# Mutating a minibinder against the UPF0102 protein CML18_06490

Target, UPF0102 protein CML18_06490 from Alcaligenaceae: MSYASLPKPLSPEQVIRSAQERAIRRRRRKNTTPKTAMPLPFTPVSASQQLGHAAESQACYYVTQHGLCVLARNLKCRAGEIDIVARDQNILVFIEVRCRRNANYGSAAETVGRHKQKRVIRAAQFWLPHLVRRHFKQTPPCRFDIITFNGSRLCWLQDAFRTV

Starting binder, 71 residues: MSVPEKLKEAFEEFMKELEELGVSEEELEEQRKEYKKLKAEMEDLKSESNKKLLLEFSKDYFRDVLEKNRQ

Predicted complex (target, then binder):
């Protein structure tokens, strides 16, 4: 008598990694490269007390104008947080929004630290099963983007970092 | 009623409906494990809006499981 071994369930880290790898392979099959957004002009945000909140709202508007559907905002757990979760067709997109406050000598698009990236990834792992059940039939390909505001200019860096 | 209490109430109703559908004891135990995970996740959340969102997701999950077992 023989029997087949059941596959082990993937860990949250493995699920996210697998989803990101599928997005990379899909781009290769379509013979496209990840698009790195060039800095784009953007209407200045209001002078409100909540500069970070205003930047997040403008980022939501901007990605919507570029065909993404925002699914959720400000998803937090103890281990981390995600500013924006969006859908780009069948790709799940996790977006970190940055405002440069003290950046006379640095690019915010290039300086997301490993600790910050780790927190975004952990929050994505926490929320992924719930997002998939509500918005998808199965775990979709995914990516991690950074949107940076430097003054009134916006830079959207798609596929900005990986889980490993 | 607090959001954690609403989750518990929703789970109890879900389990009652599952039992009425005659699902296996293994399936019932898997759902109890899932509830423990959801409860721990709820306790990990600081924001009331995020707690409410997790409650909505949990109700969607319960509905999907019931629908699957009715077919």
């Amino acid at each position: 008598m023989s029997y087949a071994s059941l596959p082990k369930p993937l860990s949250p880290e493995q699920v996210i990694r697998s989803a990101q790898e599928r997005a990379i392979r899909r781009r290769r099959r379509k013979n496209t490269t990840p698009k790195t957004a060039m800095p784009l002009p953007f209407t200045p945000v209001s002078a409100s007390q909540q500069l970070g909140h205003a930047a997040e709202s403008q980022a939501c508007y901007y990605v919507t104008q570029h065909g993404l559907c925002v699914l959720a905002r400000n998803l937090k757990c103890r281990a981390g947080e995600i500013d924006i979760v969006a859908r780009d067709q069948n790709i799940l997109v996790f977006i970190e929004v940055r405002c440069r406050r003290n950046a006379n000598y640095g690019s915010a698009a290039e300086t997301v630290g490993r600790h910050k990236q780790k927190r975004v990834i952990r929050a994505a792992q926490f929320w992924l099963p719930h997002l998939v059940r509500r918005h998808f039939k199965q775990t979709p390909p995914c990516r991690f983007d950074i949107i940076t505001f430097n003054g009134s200019r916006l830079c959207w860096l798609q596929d900005a970092f990986r889980t490993v | 009623m607090s959001v954690p209490e609403k989750l518990k109430e929703a789970f109890e109703e879900f389990m009652k409906e599952l039992e009425e559908l005659g699902v296996s004891e293994e399936e019932l135990e898997e759902q109890r494990k899932e509830y423990k995970k959801l409860k721990a996740e709820m306790e990990d959340l600081k924001s009331e809006s995020n707690k409410k969102l997790l409650l909505e997701f949990s109700k969607d999950y319960f509905r999907d499981v019931l629908e699957k077992n009715r077919q």

The site combined a target helix bearing F126, W127, H130, R133 and R134 with a strand and loops running from N74 to R78. It thus offered aromatic surface flanked by positive charge. Nothing here was measured; all structures and effects were predicted.

From the binder's second helix, E41 lay against F126 and hydrogen-bonded to H130, while E34 and D44 formed salt bridges with R133 and R78. L45, in the following loop, touched C77, F126 and W127. The third helix supplied N50, hydrogen-bonded to the N74 backbone; L54 and F57, against W127 and H130; E56 and D60, paired with R134; and Y61, against R133. Each trial mutated the working design, the best binder up to that point.

## Trial 1: E56S+F57W

Following E56S+F57W, the binder was predicted to bind much more tightly. The larger indole at binder position 57 kept the contacts with target W127, H130 and R134 and also reached L131. Serine gave up the E56 salt bridge to R134, and binder L45 lost touch with C77. Extra buried surface may have helped, but the mutations were not tested separately. Both were carried forward.

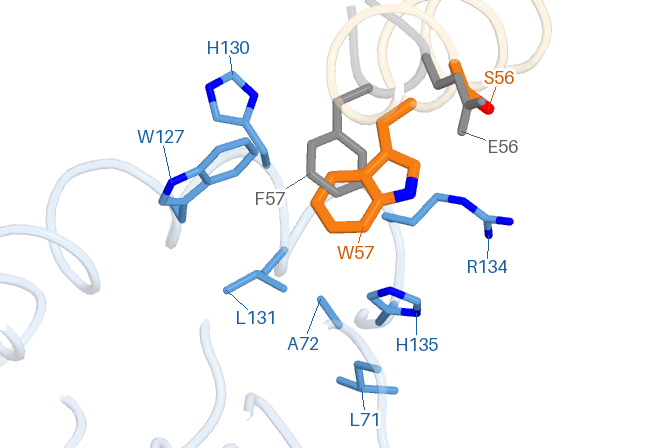
F57W and E56S near target W127, H130, L131 and R134, with old side chains gray, new ones orange and target residues blue. Only one of the repeated predictions is pictured each time, with dashes for its possible hydrogen bonds; the text goes by what most predictions agree on, which may be fewer bonds.

## Trial 2: E41S+E43D+L54K

The E41S+E43D+L54K variant was assessed next, and its predicted binding was far weaker than the working design's. No reliable complex emerged. Lysine put a charge where leucine had covered target W127 and H130, and serine was probably too short to replace E41 against F126 and H130. E43 had only grazed R78, making it a less likely cause.

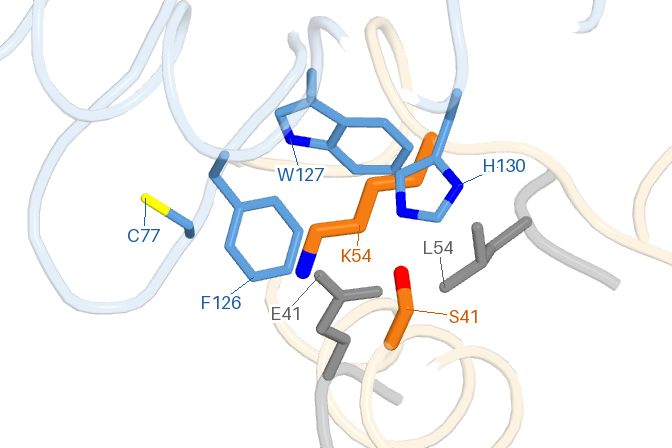
L54K and E41S overlaid on the earlier pose, with target F126, W127 and H130.

## Trial 3: E41D+L54Y+W57F

E41D+L54Y+W57F made predicted binding stronger. Y54 spread across target F126 as well as W127 and H130, plausibly a good match of ring to aromatic surface. D41 stayed against F126 without the hydrogen bond to H130, and the restored F57 no longer reached L131, so that contact was evidently dispensable.

Elsewhere in the binder, S56 gained hydrogen bonds to R134 and L45 regained C77, while E34 lost its salt bridge to R133 and D44 its hydrogen bond to the R78 backbone. This variant became the working design.

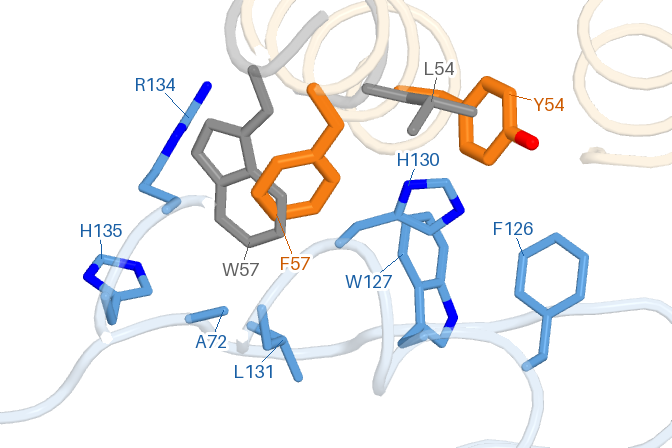
W57F and L54Y with target F126, W127, H130, L131 and R134.

## Trial 4: N50Q+Y54F+N69Y

One would expect the N50Q+Y54F+N69Y variant to bind far more weakly than the working design. Its placement was uncertain. N50 had rested on target W127 and hydrogen-bonded to the backbone of N74 and K76, a fit that a longer amide might disturb. Y54 also lost its hydroxyl, while N69 had made no lasting contact.

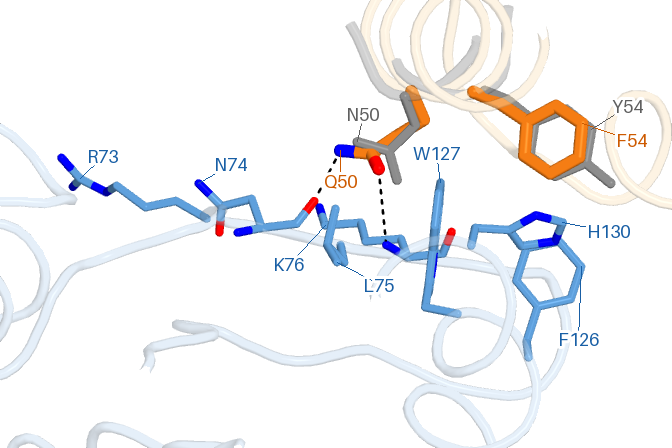
N50Q and Y54F with target N74, K76, F126, W127 and H130.

## Trial 5: E30K+L38K+K51R

Benchmarked against the working design, E30K+L38K+K51R ranked higher for predicted binding. None of the replaced residues had touched the target steadily, and afterwards K38 merely brushed target H130. The contacts did not explain the gain. All three mutations were carried forward.

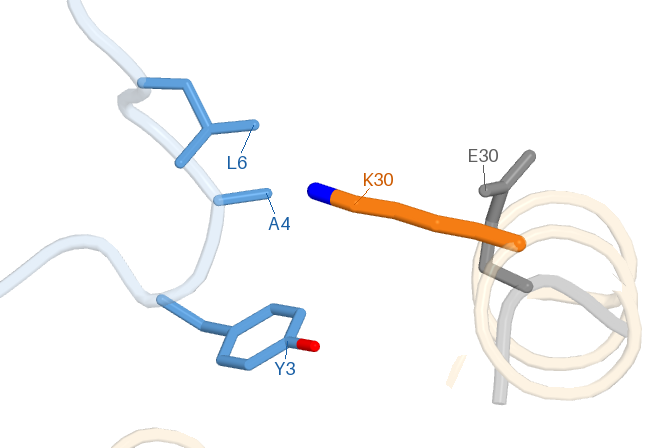
E30K with target Y3, A4 and L6.

## Trial 6: K30P+L45Y+Y54N

Following K30P+L45Y+Y54N, binding was predicted to be much looser, and no dependable pose was found. Asparagine removed the ring covering target F126, W127 and H130, while tyrosine may have crowded the space L45 filled beside F126 and W127. Proline, lacking a backbone NH, could also have disrupted the binder's second helix.

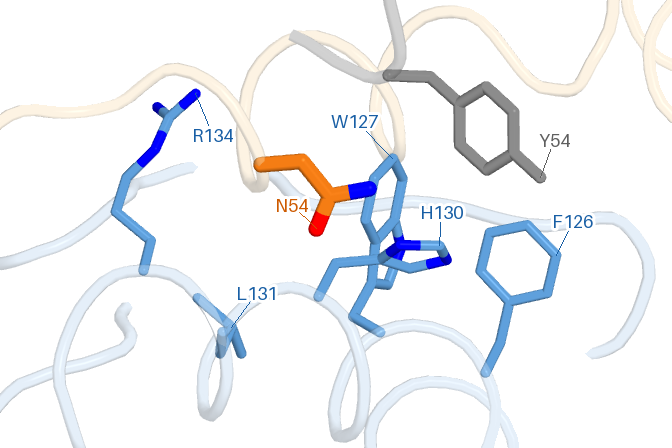
Y54N overlaid on the earlier pose, with target F126, W127 and H130.

## Trial 7: E27L+L45M+F57M

For the E27L+L45M+F57M variant, computed binding fell far below the working design's. The binder had no convincing placement. E27 had lain outside the interface, but L45 and F57 both met target W127. Methionine is hydrophobic yet flexible, and may have reproduced neither leucine's branched shape nor phenylalanine's flat face.

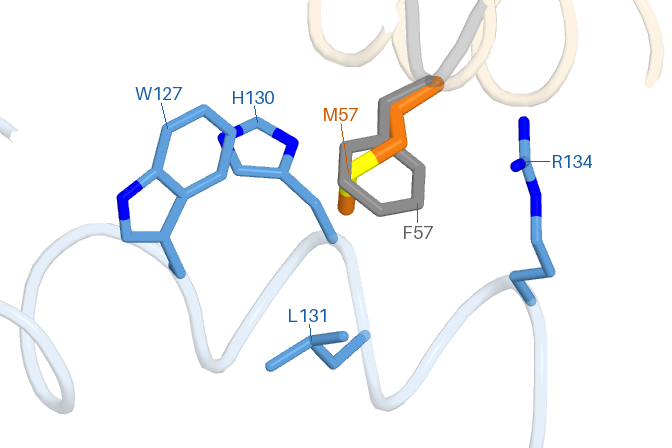
F57M overlaid on the earlier pose, with target W127, H130, L131 and R134.

## Trial 8: D60N+E67D+N69Q

D60N+E67D+N69Q made predicted binding far weaker and left the pose unresolved. Of these residues, only D60 had engaged the target, lying against R133 and forming a salt bridge with R134. Asparagine keeps the size but removes the charge, which suggested that the charge mattered.

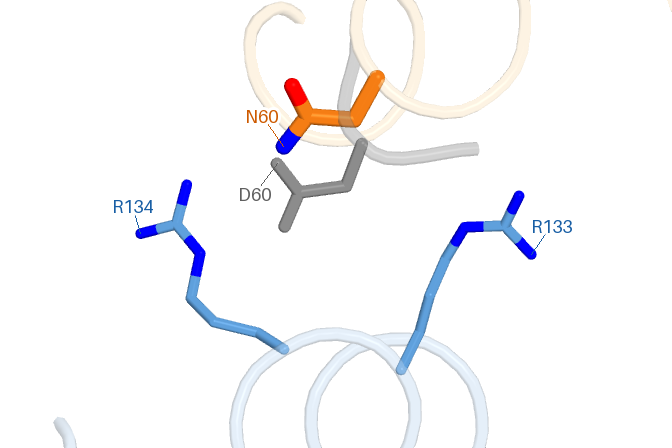
D60N with target R133 and R134.

## Trial 9: S56T+D60L

One would expect S56T+D60L to bind much more weakly than the working design. The complex could not be modelled with confidence. Leucine, like asparagine, could not form the salt bridge with target R134. Threonine retained a hydroxyl, but its branching might have disturbed the hydrogen bonds from S56 to that same arginine.

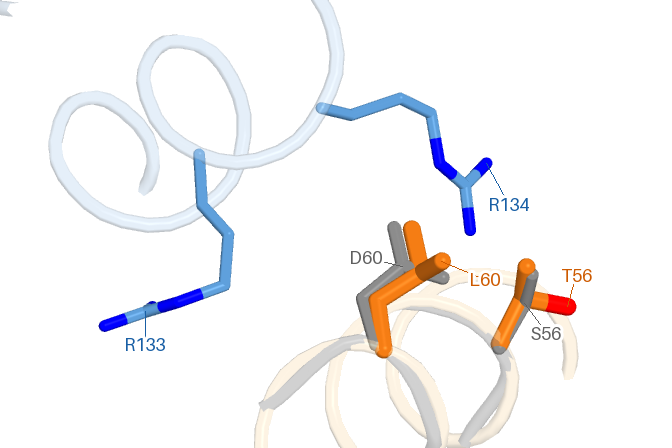
D60L and S56T overlaid on the earlier pose, with target R133 and R134.

## Trial 10: Y54F+S56E

Set against the working design, Y54F+S56E ranked far lower for predicted binding. Yet F54 still covered target F126, W127 and H130, and E56 kept a backbone hydrogen bond to R134 while exchanging serine's other hydrogen bond for a salt bridge. These contacts gave no clear reason for the drop; an added salt bridge did not guarantee a better design.

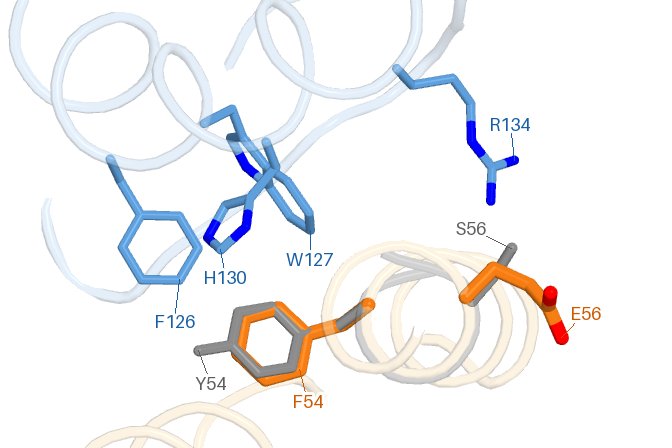
Y54F and S56E with target F126, W127, H130 and R134.

## Trial 11: M42I+Y54F+S56E

Following M42I+Y54F+S56E, the binder was predicted to hold the target far less tightly. Position 42 made no steady contact before or after, and F54 kept its aromatic neighbours. Here E56 scarcely reached target R134, suggesting that glutamate was a less dependable partner than serine.

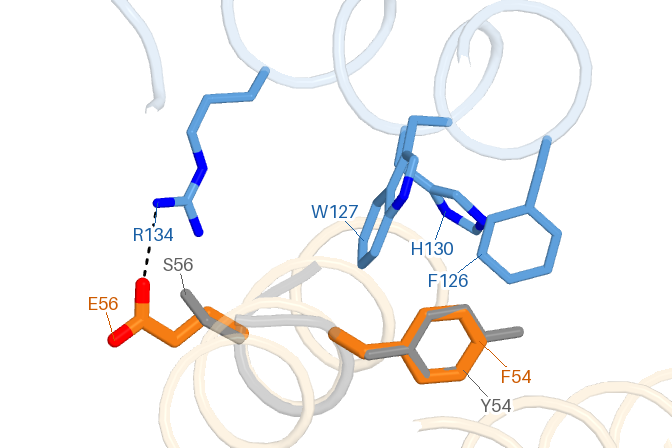
Y54F and S56E alongside target F126, W127, H130 and R134.

## Trial 12: F57Y+K68F

When F57Y+K68F was assessed, its predicted binding was weaker than the working design's. Y57 met target W127, H130 and R134 just as phenylalanine had, and position 68 stayed clear of the target. Burying a hydroxyl or exposing a hydrophobic ring could carry a cost, but the contacts showed no cause.

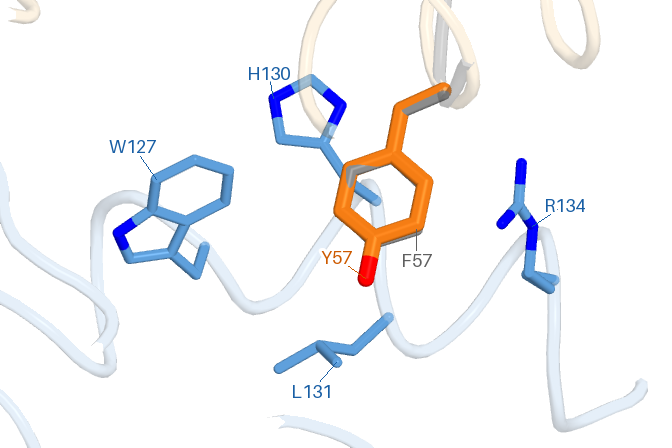
F57Y with target W127, H130, L131 and R134.

## Trial 13: Q31M+N50W+S56Y

Q31M+N50W+S56Y made computed binding much weaker, with no trustworthy pose. Q31 had no steady target partner. The other mutations put bulky rings in place of small polar residues, probably disrupting the hydrogen bonds of N50 to the target backbone and of S56 to R134.

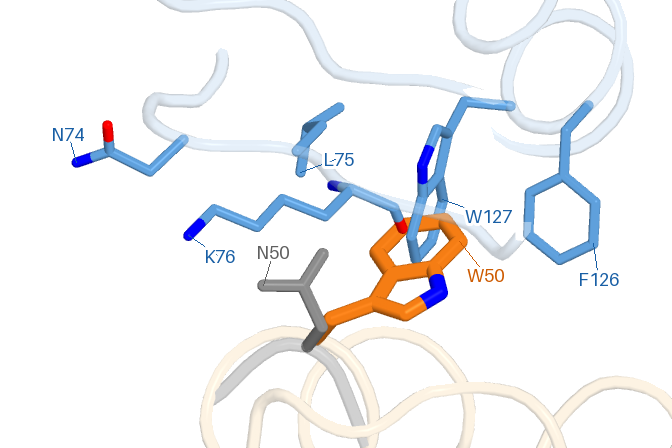
N50W overlaid on the earlier pose, with target N74, K76, F126 and W127.

## Trial 14: E27I+N50Q+Y54F

One would expect E27I+N50Q+Y54F to bind far more weakly than the working design. Q50 preserved the hydrogen bonds to the backbone of target N74 and K76, but leaned on K76 instead of W127. F54 kept its contacts, and position 27 stayed outside the interface. Leaving W127 may have hurt, although Y54F had also appeared in other unfavourable combinations.

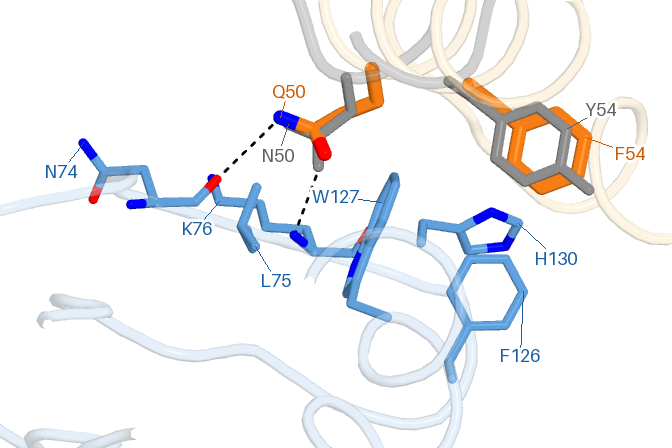
N50Q and Y54F with target N74, K76, F126, W127 and H130.

## Trial 15: Q31R+F57M+Y61A

Compared with the working design, Q31R+F57M+Y61A ranked far lower for predicted binding. No credible arrangement was obtained. Q31 had made no steady contact, but the third helix lost the ring against target W127, H130 and R134 and the ring against R133. The smaller replacements presumably left that surface poorly covered.

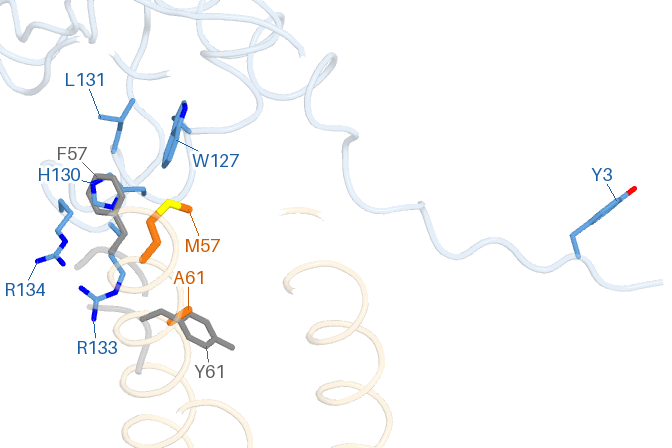
F57M and Y61A with target W127, H130, R133 and R134.

## Trial 16: D41E+S56E

Following D41E+S56E, the binder was predicted to bind less tightly. Both positions returned to their starting residues. E41 lay against target F126 without recovering its hydrogen bond to H130, and E56 made only glancing contact with R134. Losing serine's hydrogen bonds was a plausible cause.

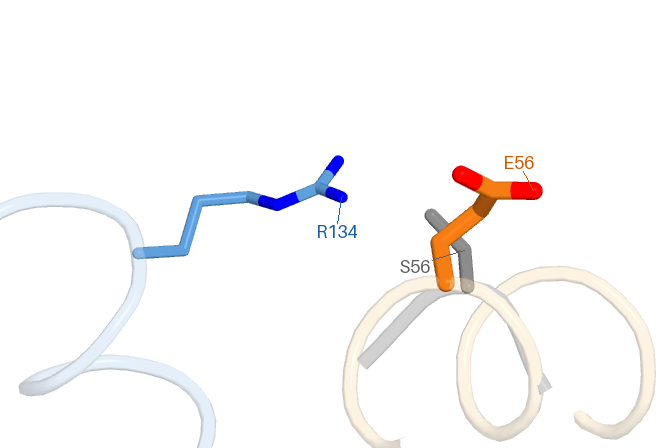
S56E with target R134.

## Trial 17: F57L+V65Y

For the F57L+V65Y variant, predicted binding was far below the working design's. Its position on the target was unsettled. V65 had been outside the interface, so suspicion fell on L57, which offered target W127, H130 and R134 a smaller, non-aromatic surface.

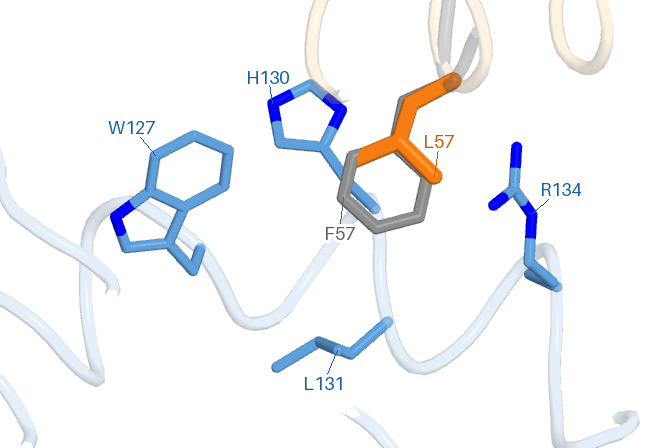
F57L overlaid on the earlier pose, with target W127, H130, L131 and R134.

## Trial 18: Y54F+F57L

Y54F+F57L made predicted binding far weaker. Both residues had covered target W127 and H130, and no reliable pose survived their replacement. Since other F54 variants had docked, the loss of the ring at position 57 seemed the likelier reason.

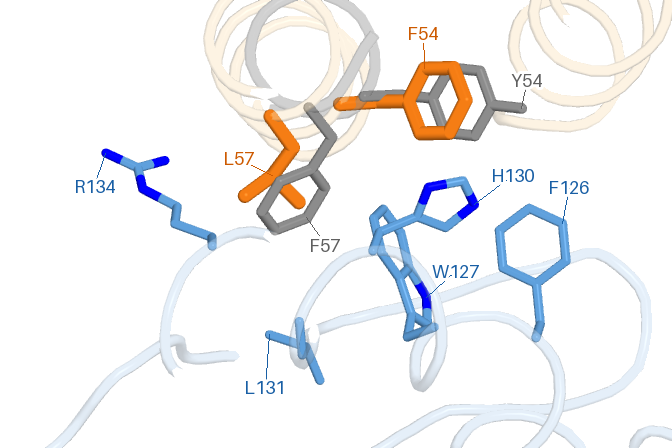
F57L and Y54F with target F126, W127, H130 and R134.

## Trial 19: L45M+Y61F

One would expect L45M+Y61F to bind much more weakly than the working design. M45 still touched target F126 and W127, and F61 still lay against R133, but binder N50 lost its contact with W127. Methionine may have shifted the local packing, though so small a change hardly accounted for the size of the drop.

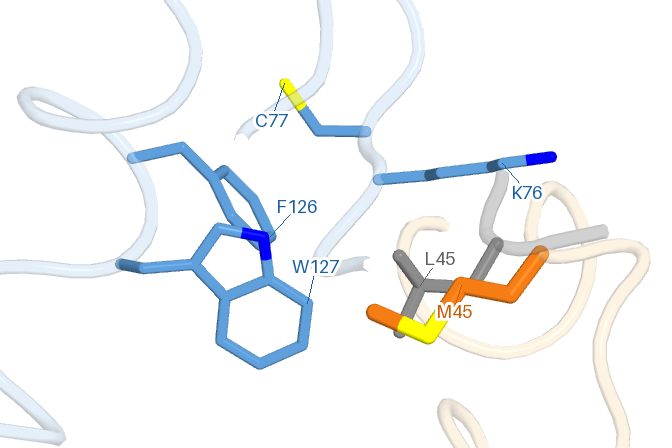
L45M with target K76, C77, F126 and W127.

## The final design

The best design came from trial 5 and differed from the start by E30K+L38K+E41D+K51R+L54Y+E56S. It had a confidently modelled interface and was predicted to bind far better than the starting binder.

Final sequence: MSVPEKLKEAFEEFMKELEELGVSEEELEKQRKEYKKKKADMEDLKSESNRKLYLSFSKDYFRDVLEKNRQ

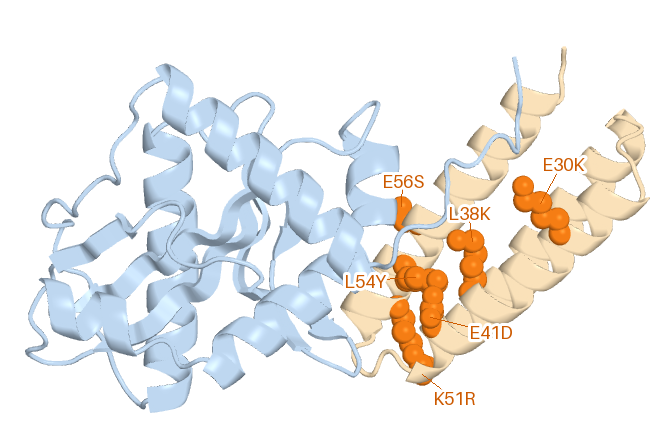
The whole final complex, with the target pale blue, the binder pale orange and side chains that differ from the start as orange spheres.

## What this target wants

Because mutations always came in groups, preferences at single positions remained inferences. The predictions favoured covering target F126, W127 and H130 with leucine at binder position 45, tyrosine at 54 and an aromatic ring at 57, where phenylalanine sufficed and tryptophan was also accommodated. Every variant with Y54F fared much worse, although the contacts revealed no role for the hydroxyl.

Around that core, the predictions favoured short polar side chains: D41 against F126, D44 paired with R78, and N50 bridging W127 and the backbone of N74 and K76. The target's R133 and R134 were best served by a small hydrogen-bonding serine at 56, a negative charge at 60 and tyrosine at 61.

The changes to avoid, on these predictions, were leucine or methionine at 57, lysine or asparagine at 54, larger residues at 50 and 56, and a neutral residue at 60. Even conservative replacements at 45, 54 and 61 appeared in much poorer designs, so keeping the same contact partners did not ensure the same predicted binding.